Target, the pyrin domain of human apoptosis-associated speck-like protein containing a CARD (ASC): MGRARDAILDALENLTAEELKKFKLKLLSVPLREGYGRIPRGALLSMDALDLTDKLVSFYLETYGAELTANVLRDMGLQEMAGQLQAATHQ

Starting antibody Fv: VH: QVQLVQSGAEVKKPGASVKVSCKAFGYTFTKYAIHWVRQAPGQGLEWVGWIMNDRDMTNYAQKFQGRVTMTRDTSISTAYMELSRLRSDDTAVYYCARSDKRADTLGIWGQGTMVTVSS VL: DIQMTQSPSSVSASVGDRVTIACRASESISSSLNWYQQRPGKAPQLLIYAASSLQSGVPSRFSGSGSGTDFTLTINSLQPEDFATYYCQQMYQYPLTFGGGTKLEIK

Predicted complex (target, then binder):
């Protein structure tokens, strides 16, 4: 099982450009745990998968970052990808 | 090669402000957040907050909300922490530390800046 | 906030001894626990991350274990350079919090 950061990156790198754009838009509205801030829209628009992975981990830490990523992927209808991510990060 | 170098010791009176700098060497400054951690004499470590160096995005521990401001100047690869309305229990060594993208850690630390608040 | 409780607060030991330091989180932090070593007058240095992974350059006599709420740092065959203060730190959620420290002293 790889690290949660590596699992997030693998998932996001497998998105098409259109899917990555949709991911970013859904991330703007996803419910967040109390005490966490939202990554601003201006920051997200210019990020590639690597930058976005690094931001997710910095903002939310690895465990919550992975959970949040899986939730957004499910919301997009990418159930298998979300499941693979959660399986790779479950300890 | 990778290192963080902090500004020198400060002595302040209660009610004043202090601004500590943290200059980064040997890596792309904007790719990593800077955390600030303090340690009162003979005491443990206390997280103050972080700043994202590519943008002025910050996260402060609730204890310091309203008194701390973290900034950066990307042109000189330097992060700053300013603490206002100082009181004697703010006397501490203030460290900057770099986050790590490969794991949730504080892997690189500055040498520390002693801030003494006394009448 | 997640409270981190270390025990003991200090320990006296001799070179060659095996030393175990405990850290308990007030709620589950999965394996998101780091260990730091701080020598007198120096900044902390990362030893172990993710509960059990050794940071690059850290001797194999250091090991970490645990998950959930209960964690340990073990030093096998204590060396003179190991006399320092050790801190656990959770990085599961903000705010980041540290244990109170364990001072390892030479007998």
């Amino acid at each position: 099982m790889g690290r949660a950061r590596d699992a997030i990156l693998d998932a996001l790198e497998n998105l098409t450009a259109e899917e990555l754009k949709k991911f970013k838009l859904k991330l703007l509205s996803v419910p967040l745990r109390e005490g966490y801030g939202r990554i601003p829209r201006g920051a997200l628009l210019s990020m590639d998968a690597l930058d976005l992975t690094d931001k997710l981990v910095s903002f939310y830490l690895e465990t919550y970052g992975a959970e949040l990523t899986a939730n957004v992927l499910r919301d997009m209808g990418l159930q298998e990808m979300a499941g693979q991510l959660q399986a790779a990060t479950h300890q | 090669q990778v290192q963080l170098v902090q500004s020198g010791a400060e002595v302040k009176k209660p009610g004043a402000s202090v601004k500590v700098s943290c200059k980064a060497f040997g890596y792309t400054f904007t790719k990593y957040a800077i955390h600030w951690v303090r340690q009162a004499p003979g005491q443990g470590l206390e997280w103050v907050g972080w700043i994202m160096n590519d943008r002025d995005m910050t996260n402060y521990a609730q204890k310091f909300q309203g008194r701390v401001t973290m900034t950066r100047d990307t042109s000189i690869s330097t992060a700053y922490m300013e603490l206002s309305r100082l009181r004697s229990d703010d006397t501490a060594v203030y460290y900057c530390a770099r986050s790590d993208k490969r794991a949730d850690t504080l892997g690189i630390w500055g040498q520390g800046t002693m801030v003494t608040v006394s009448s | 906030d997640i409270q981190m409780t270390q025990s003991p607060s200090s320990v006296s030991a001799s070179v060659g001894d095996r030393v175990t330091i405990a850290c308990r989180a007030s709620e589950s932090i999965s394996s998101s626990l780091n260990w730091y070593q701080q020598r007198p007058g120096k900044a902390p240095q990362l030893l172990i991350y993710a509960a059990s992974s050794l940071q690059s350059g850290v001797p194999s006599r250091f090991s970490g274990s645990g998950s959930g709420t209960d964690f340990t740092l073990t030093i096998n065959s204590l060396q003179p350079e190991d006399f320092a203060t050790y801190y656990c730190q959770q990085m599961y959620q903000y705010p980041l919090t540290f244990g109170g420290g364990t001072k390892l002293e030479i007998k």

The site centers on a largely helical stretch of the target from D54 to T63, flanked by Y36, P40, A43 and the amino terminus. Antibody residues are marked heavy or light and numbered sequentially along each chain; unmarked residues belong to the target. Every complex described here is a computed model, and every outcome is a prediction, not a measurement.

What happens when light S53D, light Y92L and light Y94I are combined? Light S53 has no steady contact, light Y92 rests on T63, and light Y94 lies against Y36 and L61 while hydrogen bonding to the S58 backbone.

Predicted binding is about the same, so the starting design remains the current lead. Light L92 still meets T63, while light I94 holds only Y36. The pose shifts and heavy W50 reaches L61, which may offset the losses.

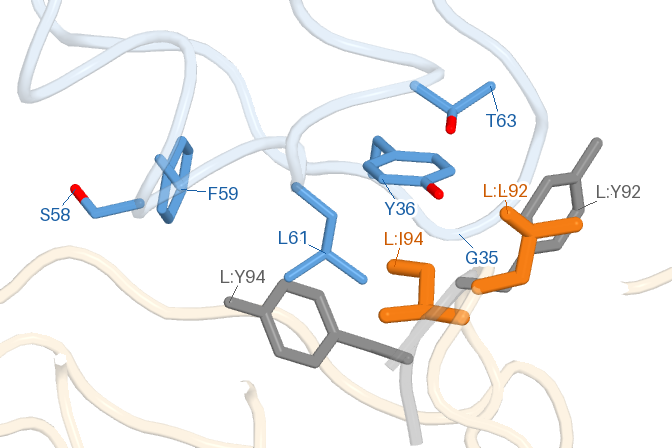
Light Y94I and light Y92L near Y36, S58, L61 and T63, with old side chains gray, new ones orange and target residues blue. Only one of the repeated predictions is pictured each time, with dashes for its possible hydrogen bonds; the discussion ignores those that don't recur across predictions.

How does light M91Y fare, replacing a CDR-L3 methionine that sits against L61?

The mutant has weaker predicted binding and is set aside. It yields no reliable pose, so poor fit of the rigid ring is only a guess.

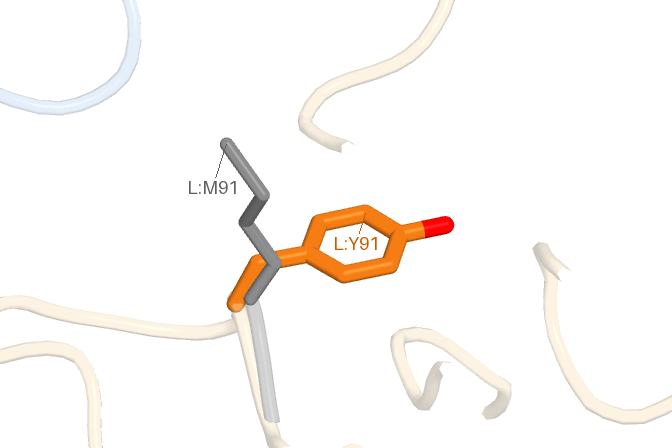
Light M91Y, with the old binder overlaid on the new pose.

What does heavy D104G do? This CDR-H3 aspartate touches L61 and E62 and hydrogen bonds to the E62 backbone, although the two negative charges lie close.

Predicted binding becomes much weaker, and the complex cannot be modeled with confidence. Glycine may both remove useful contacts and loosen the loop.

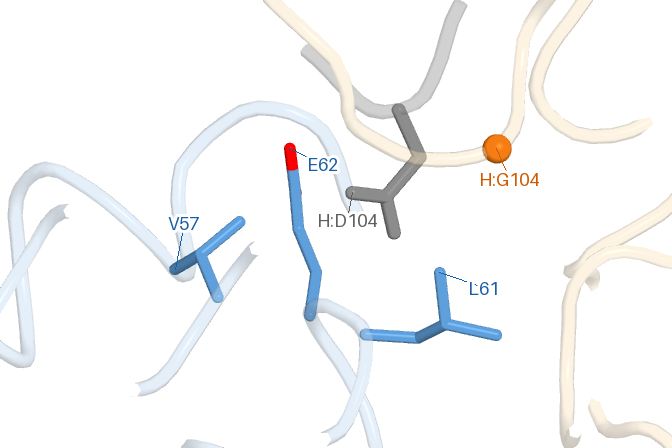
Heavy D104G beside V57, L61 and E62.

What follows from pairing heavy K101T with heavy A103Y? The lysine forms a salt bridge with target D54 and a backbone hydrogen bond to R5, while the alanine only grazes E62.

There is little difference in predicted binding, and neither change is kept. The threonine makes no lasting contact, but the tyrosine lies against R5, V57 and target D54, hydrogen bonding to the last. One position plausibly makes up for the other.

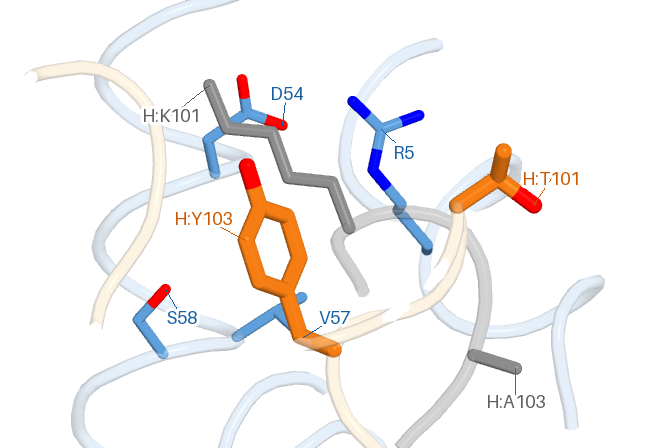
Heavy A103Y and heavy K101T near target R5, D54 and V57, with the old binder overlaid on the new pose.

And if heavy A103Y accompanies heavy D104G, replacing both residues beside E62?

Predicted binding stays level with the current lead, which is retained. The pose is different, however: the tyrosine meets G77, L78 and Q79, and the glycine brushes E80. The tyrosine seems to compensate through another arrangement, without restoring the original contacts.

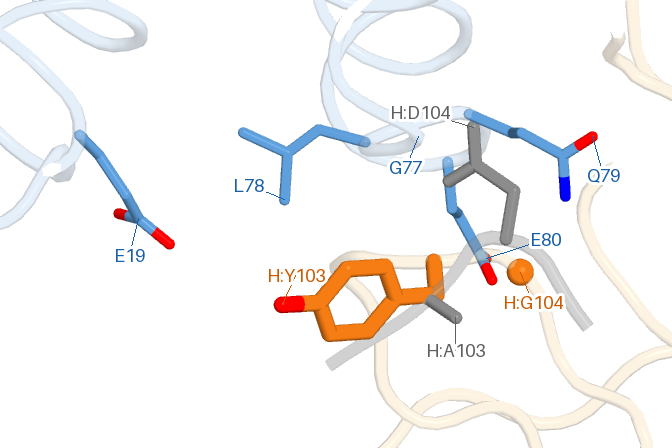
Heavy A103Y and heavy D104G near G77, L78, Q79 and E80, with the old binder overlaid on the new pose.

What comes of heavy R55D with heavy K101V? The CDR-H2 arginine touches A43, and the lysine pairs with target D54.

Predicted binding is much stronger, and this mutant becomes the current lead. Heavy D55 rests on P40 and forms a salt bridge with K55, while heavy V101 just reaches R5. Reversing the charge beside K55 is the likely benefit, though neither change is tested alone.

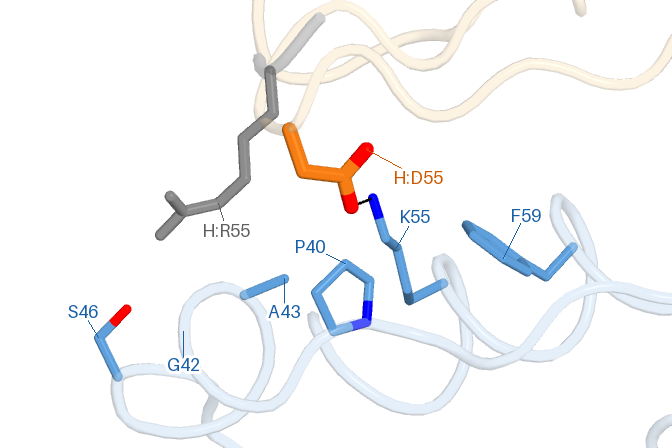
Heavy R55D among P40, A43, K55 and F59.

How does light Y92S affect the complex, given that the tyrosine lies on T63?

It makes predicted binding much weaker. Serine only skims its neighbors, while heavy W50 loses its packing on F59 and heavy D104 its packing on L61. This position appears to need more bulk than serine offers.

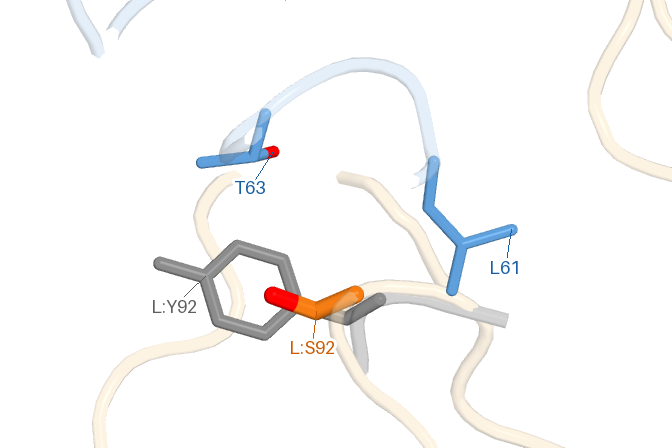
Light Y92S next to L61 and T63.

What is the effect of heavy M52D, heavy D104S and light S32Y together? The methionine contacts S58 and F59, the aspartate sits against L61 and E62, and the serine scarcely reaches T63.

Much stronger predicted binding results, and all three are carried forward. Heavy D52 adds a salt bridge to K55 while still touching F59. Heavy S104 removes a negative charge beside E62, and light Y32 packs against that glutamate and hydrogen bonds to it. Elsewhere, heavy K31 pairs with D51. Better charge matching probably contributes, but the credit cannot be divided.

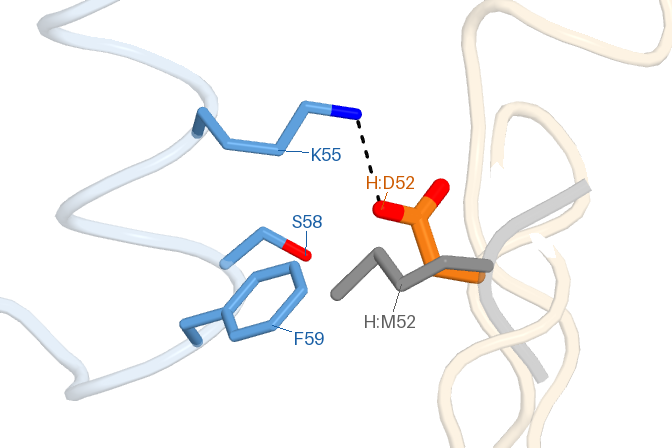
Heavy M52D with K55, S58 and F59.

Does heavy R102Q matter, where the arginine lies against the similarly charged R5?

Predicted binding hardly moves, and arginine stays. Glutamine keeps the R5 contact and gains a backbone hydrogen bond to R3, while the D51 salt bridge disappears. Any relief from repulsion seems small or offset.

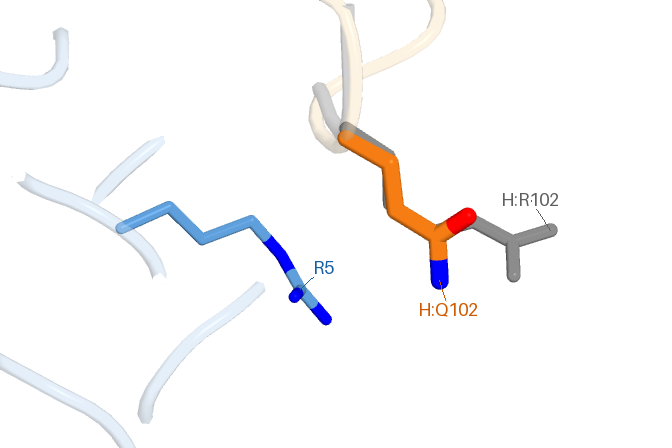
Heavy R102Q beside R5.

What about heavy M57Q plus light Q93V? The methionine covers P40 and F59, and the glutamine lightly touches Y36 and L61.

The pair leaves predicted binding essentially unchanged and is not adopted. Each new residue keeps its predecessor's contacts, suggesting some tolerance at both positions.

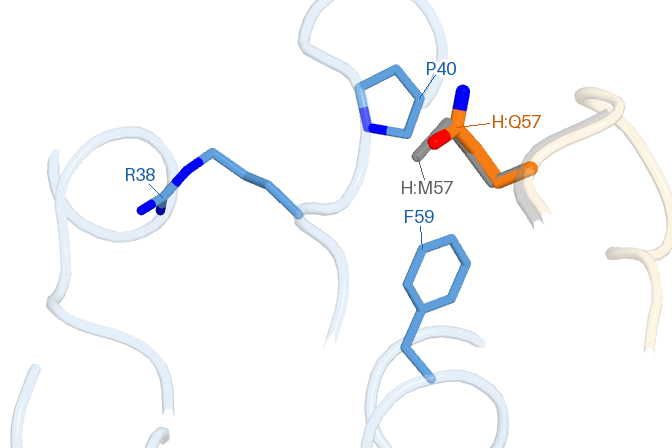
Heavy M57Q near R38, P40 and F59.

How do heavy R102D, light Y92F and light Y94I act together? The arginine touches R5, light Y92 touches T63, and light Y94 engages Y36, S58 and L61.

This combination is predicted to bind much more weakly. The pose shifts, and the aspartate finds no steady partner despite its charge being opposite to that of R5. Phenylalanine holds T63, but isoleucine gives up L61 and the S58 hydrogen bond. Since light Y94I is tolerated in an earlier combination, it cannot simply take the blame.

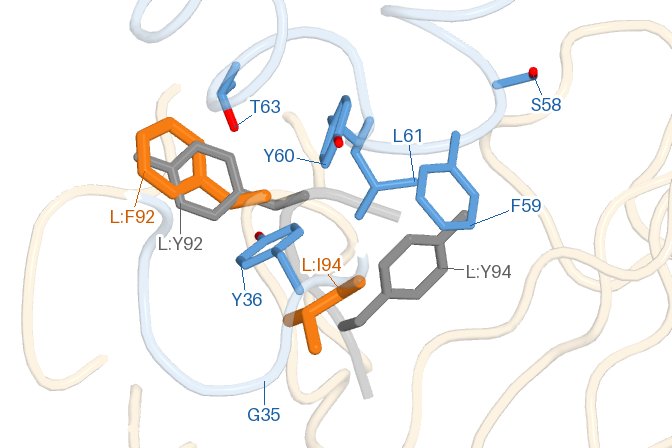
Light Y94I and light Y92F around Y36, S58, L61 and T63.

What does light Y92F do alone, taking the hydroxyl off the ring that meets T63?

Predicted binding is comparable, and the current lead stands. Phenylalanine also rests on T63, so the hydroxyl looks dispensable.

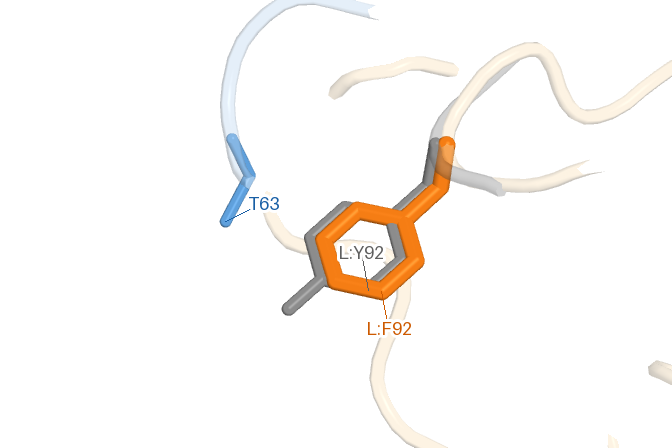
Light Y92F against T63.

What about the same substitution in light Y94F? This tyrosine contacts Y36 and L61 and hydrogen bonds to the S58 backbone.

Here predicted binding is weaker. The ring keeps both packing partners and the backbone still bonds to Y36, but the S58 bond is gone, as is the D51 salt bridge elsewhere. In this pose, the hydroxyl appears useful.

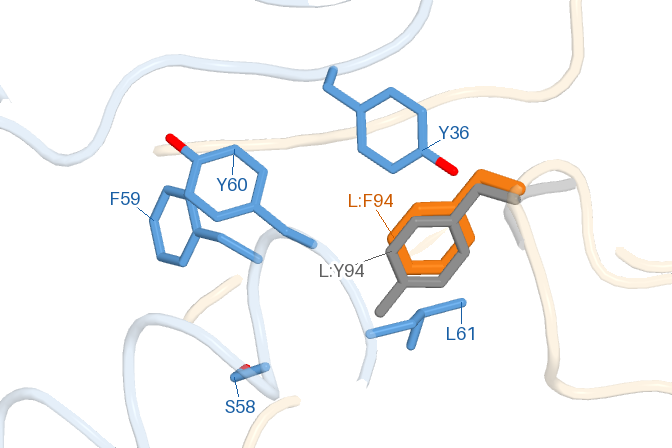
Light Y94F among Y36, S58 and L61.

What results when light Y32I and light Y92L replace the rings on E62 and T63 with aliphatic side chains?

Predicted binding is far weaker, with no dependable pose to inspect. Isoleucine cannot supply tyrosine's side-chain hydrogen bond to E62, a possible cause, though the two changes are not separated.

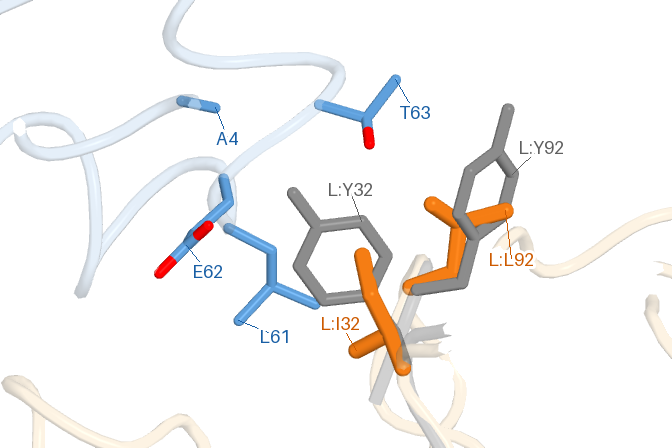
Light Y32I and light Y92L near A4, L61, E62 and T63.

How does heavy M57S fare, shortening the side chain that spans P40 and F59?

Slightly stronger predicted binding makes this the current lead. Serine keeps only F59, and the D51 salt bridge is lost, so the contacts do not explain the gain.

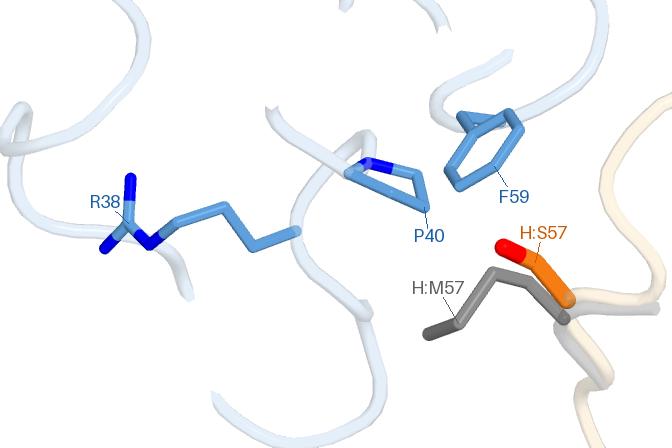
Heavy M57S beside R38, P40 and F59.

What happens with heavy S57E and light Y32E? The serine touches F59, and the tyrosine both packs against and hydrogen bonds to E62.

Predicted binding weakens. Heavy E57 reaches P40 and F59, while light E32 leaves E62 and bonds to T63. Exchanging a ring for an acid near E62 is plausibly unfavorable, although either change could contribute.

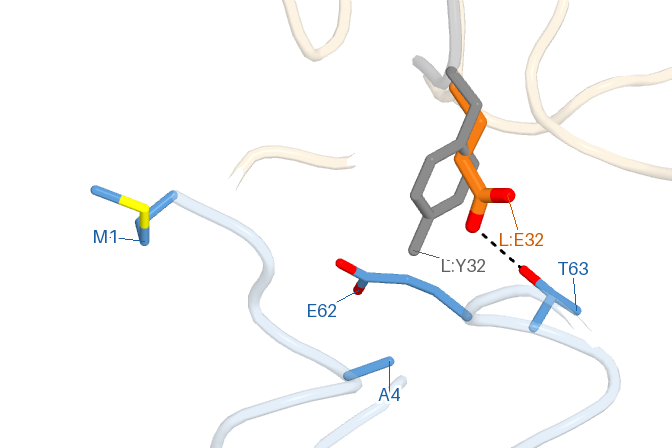
Light Y32E with M1, A4, E62 and T63.

What does light Y94R do to the position that engages Y36, S58 and L61?

The mutant shows much weaker predicted binding. Arginine retains Y36 and hydrogen bonds to the backbones of S58 and F59, but neither it nor light M91 packs against L61. Those polar contacts apparently cannot replace hydrophobic cover for the leucine.

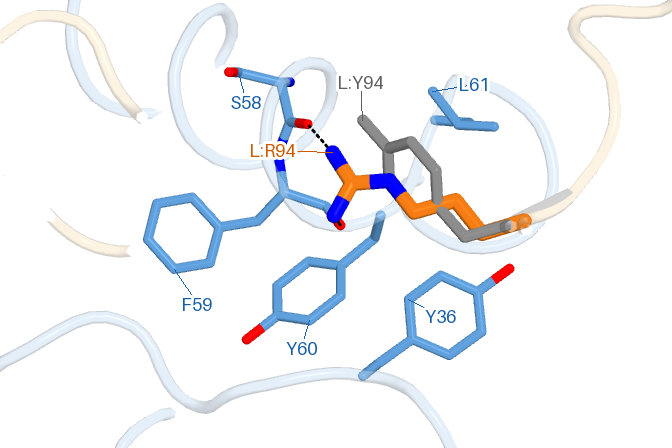
Light Y94R near Y36, S58, F59 and L61.

What difference does an extra methylene make in heavy D55E? The aspartate touches P40 and A43 and pairs with K55.

Predicted binding is slightly weaker, so aspartate stays. Glutamate retains A43 but loses P40 and the salt bridge, suggesting that length matters along with charge.

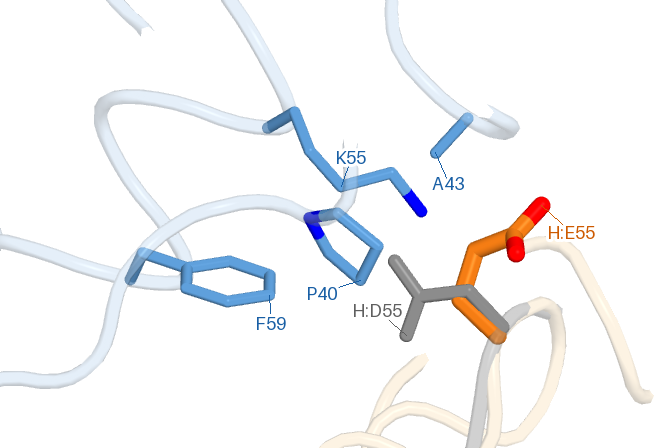
Heavy D55E among P40, A43, K55 and F59.

The best design overall carries heavy M52D, heavy R55D, heavy M57S, heavy K101V, heavy D104S and light S32Y. Its interface is modeled with confidence, and its predicted binding is much stronger than that of the starting antibody.

Its sequence: VH: QVQLVQSGAEVKKPGASVKVSCKAFGYTFTKYAIHWVRQAPGQGLEWVGWIDNDDDSTNYAQKFQGRVTMTRDTSISTAYMELSRLRSDDTAVYYCARSDVRASTLGIWGQGTMVTVSS VL: DIQMTQSPSSVSASVGDRVTIACRASESISSYLNWYQQRPGKAPQLLIYAASSLQSGVPSRFSGSGSGTDFTLTINSLQPEDFATYYCQQMYQYPLTFGGGTKLEIK

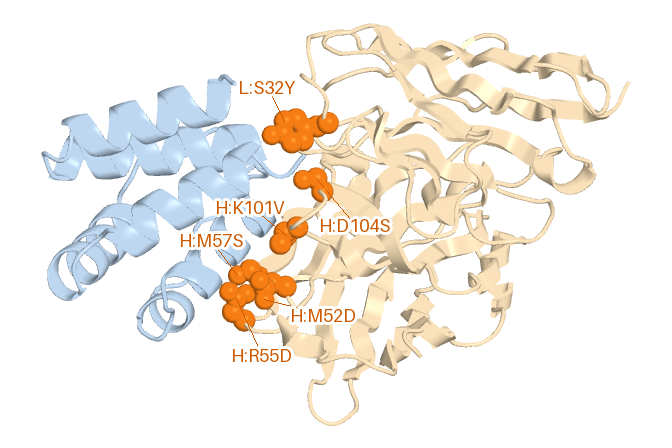
The whole final complex, with the target pale blue, the binder pale orange and side chains that differ from the start as orange spheres.

Against this target, the predictions favor short acidic side chains around K55, supplied by heavy D52, heavy D54 and heavy D55, with heavy W50 and a small heavy S57 against F59. Heavy V101 offers a compact hydrophobic contact with target D54, V57 and S58. Near E62, they favor light Y32 together with a neutral heavy S104. In CDR-L3, they favor light M91 on L61, tyrosine or phenylalanine at light 92 on T63, and light Y94, which combines packing on Y36 and L61 with a hydrogen bond to S58.

The models argue against glycine alone at heavy 104, tyrosine at light 91, serine at light 92, and arginine or phenylalanine at light 94, and mildly against glutamate at heavy 55. Giving up the ring at light 32 also looks unfavorable, though that evidence comes only from combined changes.